A tryptophan, flanked along its helix by lysines and arginines, marked the site on this target, an AlpA family phage regulatory protein from Burkholderiaceae. The binder was an antibody Fv, edited in steps, each applied to the best design so far, the parent. All structures and outcomes described here were computed, and none was checked by experiment.

Target sequence: MLNAKKLGLEVFLRESQLLGERFVPFTKATLWRKVRDKSFPQPVKLSAGVTAWKLSDVQEWQRAQLAAAGAQ

Starting Fv: VH: QVQLQQPGAELVKPGASVKMSCKASGYTSDYVEFTWVKQRPGQGLEWIGDIMTFIDLINYNEKFKSKATLTVDTSSSTAYMQLRSLTSEDSAVYYCARYDILGDTPNTINLYWGQGTSVTVSS VL: DIVLTQSPVSLAVSLGQRATISCRASESLTRYGVQLMYWYQQKPGQAPKLLIYRASNLQSGIPARFSGSGSRTDFTLTIHPVEADDVATYYCQQSSSKSVTFGGGTKLEIK

Numbering is sequential along each chain and follows no antibody scheme. Binder residues are labelled heavy-chain or light-chain, and all others belong to the target.

The first step changed heavy-chain Tyr31 to Phe, removing the CDR-H1 hydroxyl from a residue that hydrogen-bonded to Thr51 on a target strand. Predicted affinity was lower, and the variant could not be placed reliably. The ring alone was apparently insufficient without its polar tip.

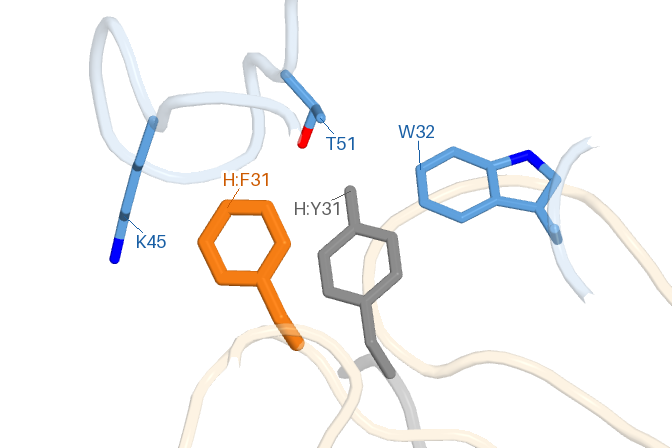
Heavy-chain Tyr31 to Phe near Trp32, Lys45 and Thr51, with the old side chain gray, the new one orange and target residues blue. Each close-up shows one of several predicted models, with close polar atoms joined by dashes; the text goes by what most predictions agree on, which may be fewer bonds.

Heavy-chain Leu102, in CDR-H3, rested against Pro43 in a target loop and was changed to Ile. Predicted binding was greatly reduced, with no dependable pose. Since the two residues are isomers, shape was the likely issue: isoleucine branches closer to the backbone.

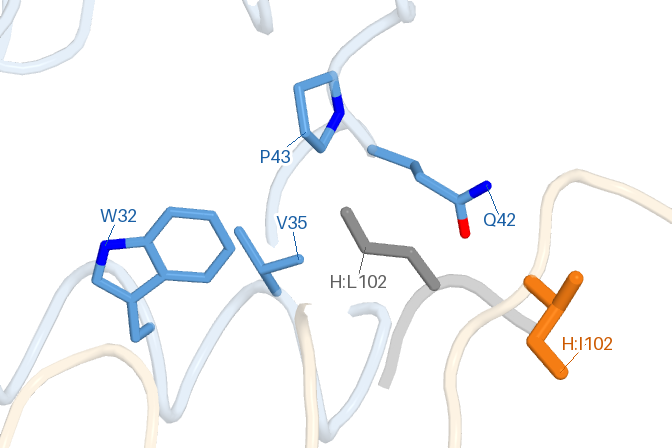
Heavy-chain Leu102 to Ile, overlaid on the parent's pose, with Trp32, Val35, Gln42 and Pro43.

The next edit was light-chain Ser95 to Lys, in CDR-L3, where the serine only grazed Arg36 and Asp37. It was predicted to be very harmful, and no convincing complex emerged. A long, positive side chain may have crowded Arg36 or been repelled by it.

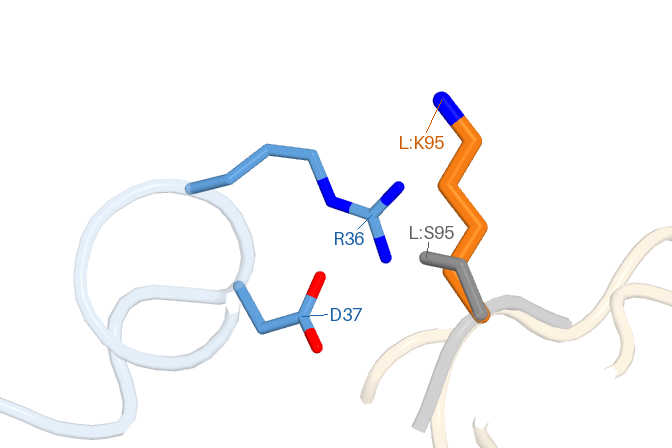
Light-chain Ser95 to Lys, overlaid on the parent's pose, beside Arg36 and Asp37.

One step combined heavy-chain Met52 to Asn, light-chain Leu36 to Met and light-chain Arg54 to Ser. The old residues respectively packed against Trp32, leaned on Asp37 and brushed Lys38. Together they gave lower predicted affinity and an uncertain pose. Lost nonpolar cover for Trp32 was a plausible cause, but no single edit could be blamed.

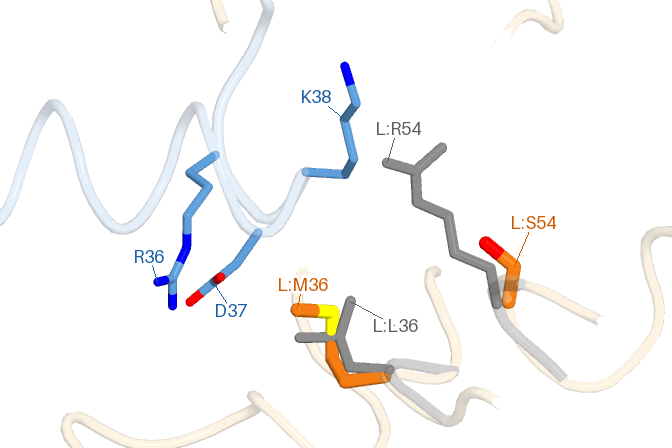
Light-chain Leu36 to Met and Arg54 to Ser, overlaid on the parent's pose, with Arg36, Asp37 and Lys38.

In CDR-H2, heavy-chain Leu57 lay against Ala29 and was changed to Val. Predicted affinity was much lower, and the model settled on no trustworthy pose. Valine may have shortened the reach toward this small residue while offering nothing in exchange. The starting design thus remained the parent.

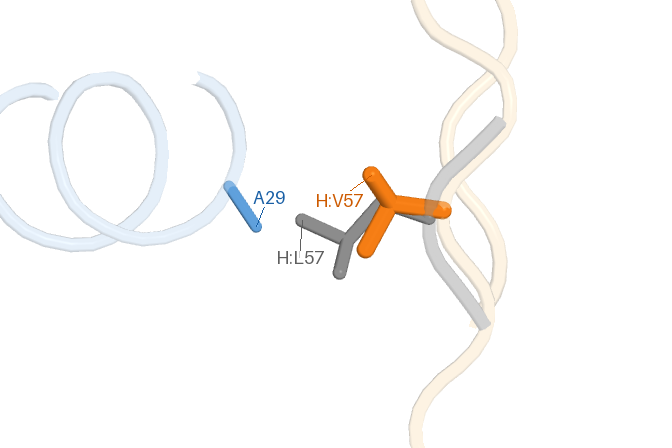
Heavy-chain Leu57 to Val, overlaid on the parent's pose, next to Ala29.

Light-chain Tyr32 to Asn replaced a CDR-L1 ring that packed against Trp61. Predicted binding improved, and the variant became the parent. The asparagine touched Ser39 and hydrogen-bonded to Gln65, and the pose shifted. Heavy-chain Met52 gained contact with Arg36, and heavy-chain Ile101 a backbone hydrogen bond to Lys38. Meanwhile Arg33 lost its salt bridge to heavy-chain Asp50 and its backbone hydrogen bonds with light-chain Ser97 and Lys98. The smaller, polar residue may have let the whole Fv settle more favorably.

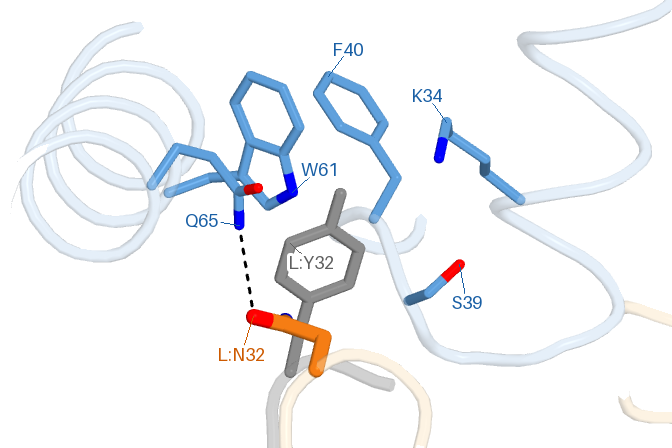
Light-chain Tyr32 to Asn among Lys34, Ser39, Phe40, Trp61 and Gln65.

Heavy-chain Phe54 to Trp, heavy-chain Asn59 to Arg and light-chain Asn32 to Glu then came together. The old residues had, in turn, packed on Trp32, hydrogen-bonded to Arg33, and engaged Ser39 and Gln65. The set was predicted to be helpful and was carried forward. The new tryptophan stayed on Trp32, the arginine lay against Arg33 despite their like charges, and the glutamate formed a salt bridge with Lys34 and a hydrogen bond to Ser39. Heavy-chain Ile101 also traded Val35 for Trp32. A broader ring and a new charge pair were both plausible gains, though their contributions could not be separated.

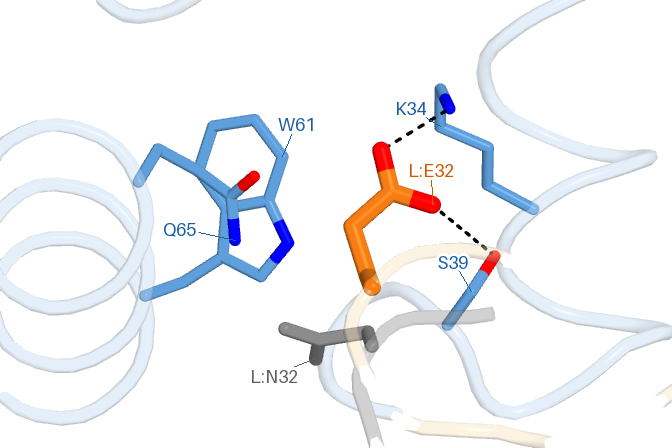
Light-chain Asn32 to Glu with Lys34, Ser39, Trp61 and Gln65.

Light-chain Ser97, by now only brushing Arg33, was changed to Gly. Predicted binding was essentially unchanged, so the parent stayed. The glycine made no lasting contact, suggesting that the serine had contributed little in this pose.

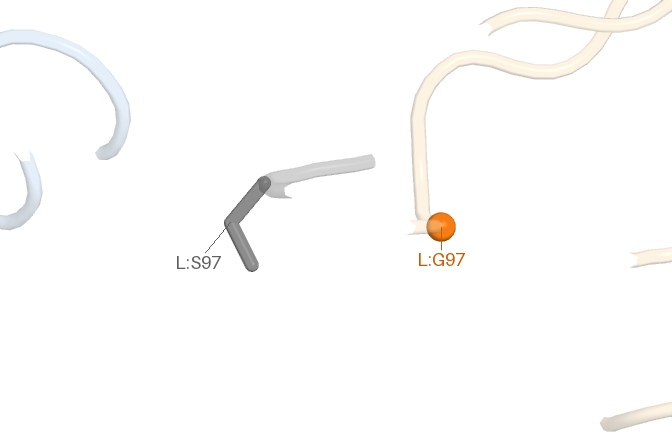
Light-chain Ser97 to Gly, with the parent overlaid on the new pose and no target residue near enough to draw.

Light-chain Ser95 to Gly revisited the position at the edge of Arg36 and Asp37. It was predicted to be harmless but brought no gain and was not kept. Glycine retained the same faint contacts. Taken with the lysine result, this suggested a need for smallness more than for a hydroxyl.

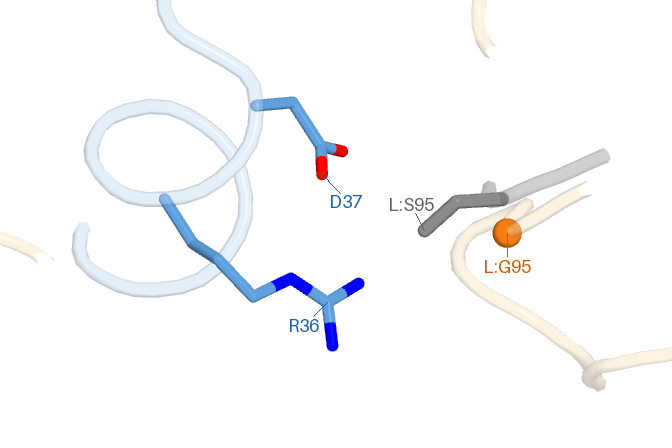
Light-chain Ser95 to Gly beside Arg36 and Asp37.

Heavy-chain Tyr99, in CDR-H3, packed against Arg36 and was changed to Phe. Predicted affinity was lower, and the edit was dropped. The ring still met Arg36, so the contacts did not explain the loss, although the missing hydroxyl may have mattered in such charged surroundings.

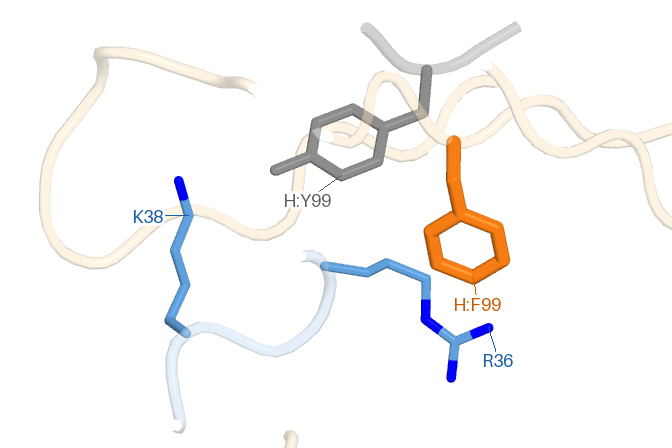
Heavy-chain Tyr99 to Phe with Arg36 and Lys38.

Heavy-chain Leu57 to Asp put a charge at the position resting on Ala29. Predicted affinity was higher, making this the new parent. The aspartate kept the Ala29 contact and added a salt bridge to Arg33, which also regained its bridge to heavy-chain Asp50. Heavy-chain Ile55 reached Ala29, and heavy-chain Leu102 reached Trp32. Charge pairing probably supplied the compensation that valine, tried in an earlier parent, could not.

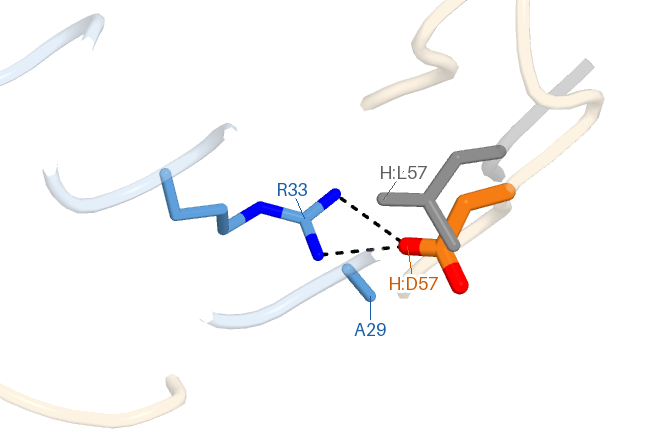
Heavy-chain Leu57 to Asp with Ala29 and Arg33.

Light-chain Arg31, a CDR-L1 residue in marginal contact with Ser39, was changed to Gly. This left predicted binding about the same, and the parent was retained. The glycine had no steady partner. Light-chain Glu32 lost its hydrogen bond to Ser39 while light-chain Arg54 gained one to the Arg36 backbone, changes that may have offset each other.

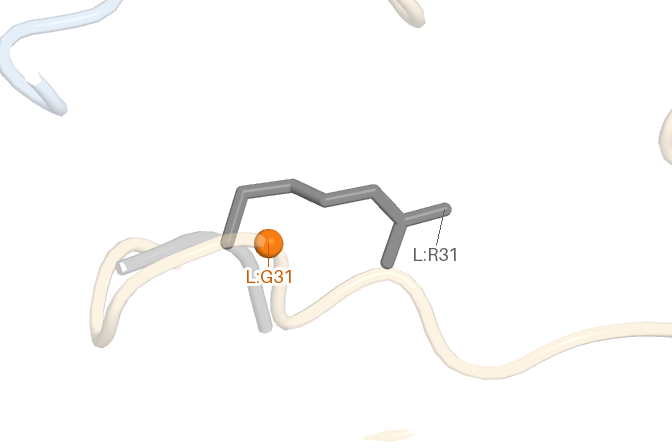
Light-chain Arg31 to Gly, with no target residue near enough to draw.

Heavy-chain Ile55 to Tyr enlarged a CDR-H2 residue that touched Lys28, Ala29 and Trp32. The edit was predicted to be harmful and was set aside. Tyrosine kept these partners, but heavy-chain Met52 lost contact with Trp32, so the bulkier ring may have disturbed the packing next door.

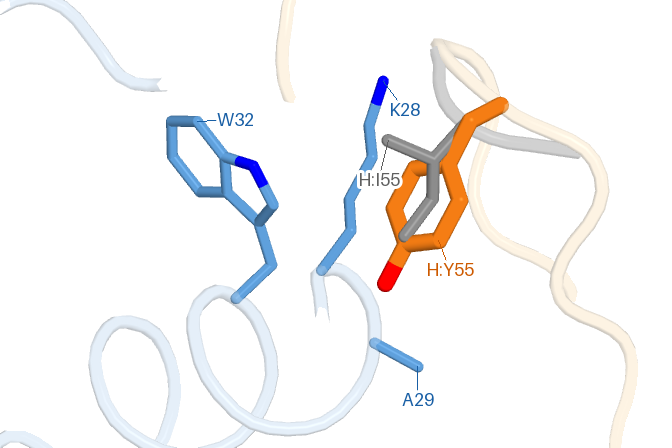
Heavy-chain Ile55 to Tyr against Lys28, Ala29 and Trp32.

Heavy-chain Glu33, in CDR-H1, lay along Arg36 and formed a salt bridge with it. The change to Gln sharply reduced predicted binding and left no reliable pose. Glutamine has nearly the same shape but is neutral, which pointed to the charge as the essential feature.

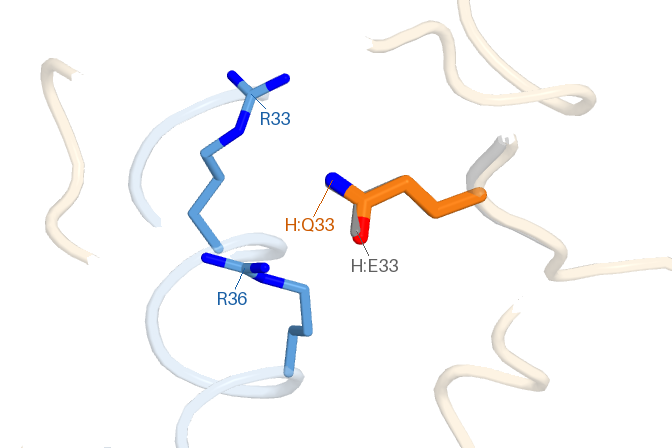
Heavy-chain Glu33 to Gln, overlaid on the parent's pose, with Arg33 and Arg36.

Heavy-chain Tyr99 to Thr replaced the ring on Arg36 with a short alcohol. Predicted affinity was far lower, and the parent stood. Threonine still touched Arg36, but CDR-H3 rearranged its contacts: heavy-chain Asp104 lost its salt bridge to Lys38, which met heavy-chain Thr108 and Ile109 instead. Light-chain Glu32 also lost its hydrogen bond to Ser39. The ring may have been bracing the loop.

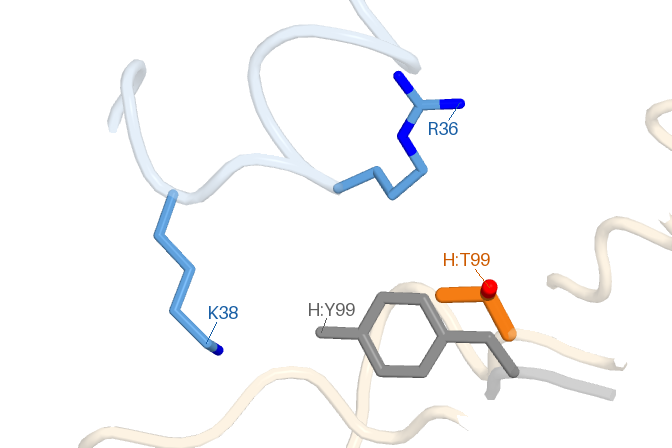
Heavy-chain Tyr99 to Thr with Arg36 and Lys38.

Heavy-chain Tyr99 to His offered Arg36 a different ring in place of the tyrosine. Predicted binding improved, and the edit was kept. Histidine packed on Arg36 as before, and the only new contact brought light-chain Arg54 near the like-charged Lys38, which did not explain the gain. Across the variants, this position appeared to prefer a side chain both flat and polar, whereas phenylalanine and threonine each offered only one of those properties.

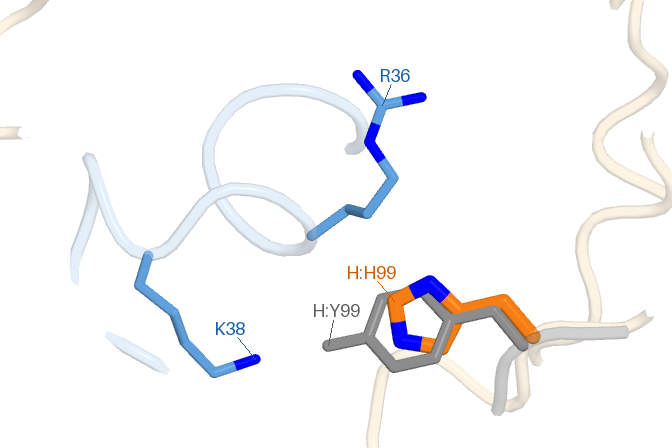
Heavy-chain Tyr99 to His with Arg36 and Lys38.

That variant was the best overall, with a confidently modelled interface and far higher predicted affinity than the start. It carried heavy-chain Trp54, Asp57, Arg59 and His99, and light-chain Glu32.

Final Fv: VH: QVQLQQPGAELVKPGASVKMSCKASGYTSDYVEFTWVKQRPGQGLEWIGDIMTWIDDIRYNEKFKSKATLTVDTSSSTAYMQLRSLTSEDSAVYYCARHDILGDTPNTINLYWGQGTSVTVSS VL: DIVLTQSPVSLAVSLGQRATISCRASESLTREGVQLMYWYQQKPGQAPKLLIYRASNLQSGIPARFSGSGSRTDFTLTIHPVEADDVATYYCQQSSSKSVTFGGGTKLEIK

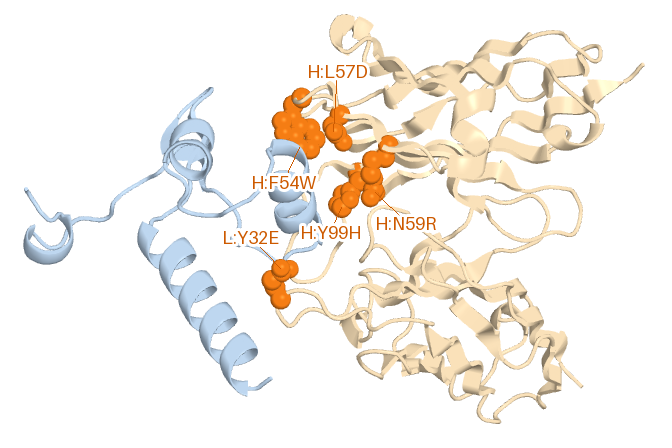
The final complex, with the target pale blue, the binder pale orange and the side chains that differ from the start as orange spheres.

The predictions favored a binder that covered Trp32 with nonpolar side chains and met the surrounding positive charges with acids. Heavy-chain Tyr31, Met52, Trp54, Ile55, Ile101 and Leu102 gathered around the tryptophan, with the tyrosine also bonding to Thr51 and the leucine fitting against Pro43. Arg36 was best served by heavy-chain Glu33 and a polar ring at heavy-chain position 99. Arg33 paired with heavy-chain Asp50 and Asp57, Lys38 with heavy-chain Asp104, and Lys34 with light-chain Glu32, at a position where a polar side chain did better than the original tyrosine. Light-chain positions 31, 95 and 97 tolerated glycine.

The predictions disfavored neutralizing heavy-chain Glu33, removing the hydroxyl of heavy-chain Tyr31, or giving up either the ring or the polarity at heavy-chain position 99. They also argued against lysine at light-chain position 95, tyrosine at heavy-chain position 55, and swapping the heavy-chain leucines at 57 and 102 for valine and isoleucine respectively, however conservative those edits looked.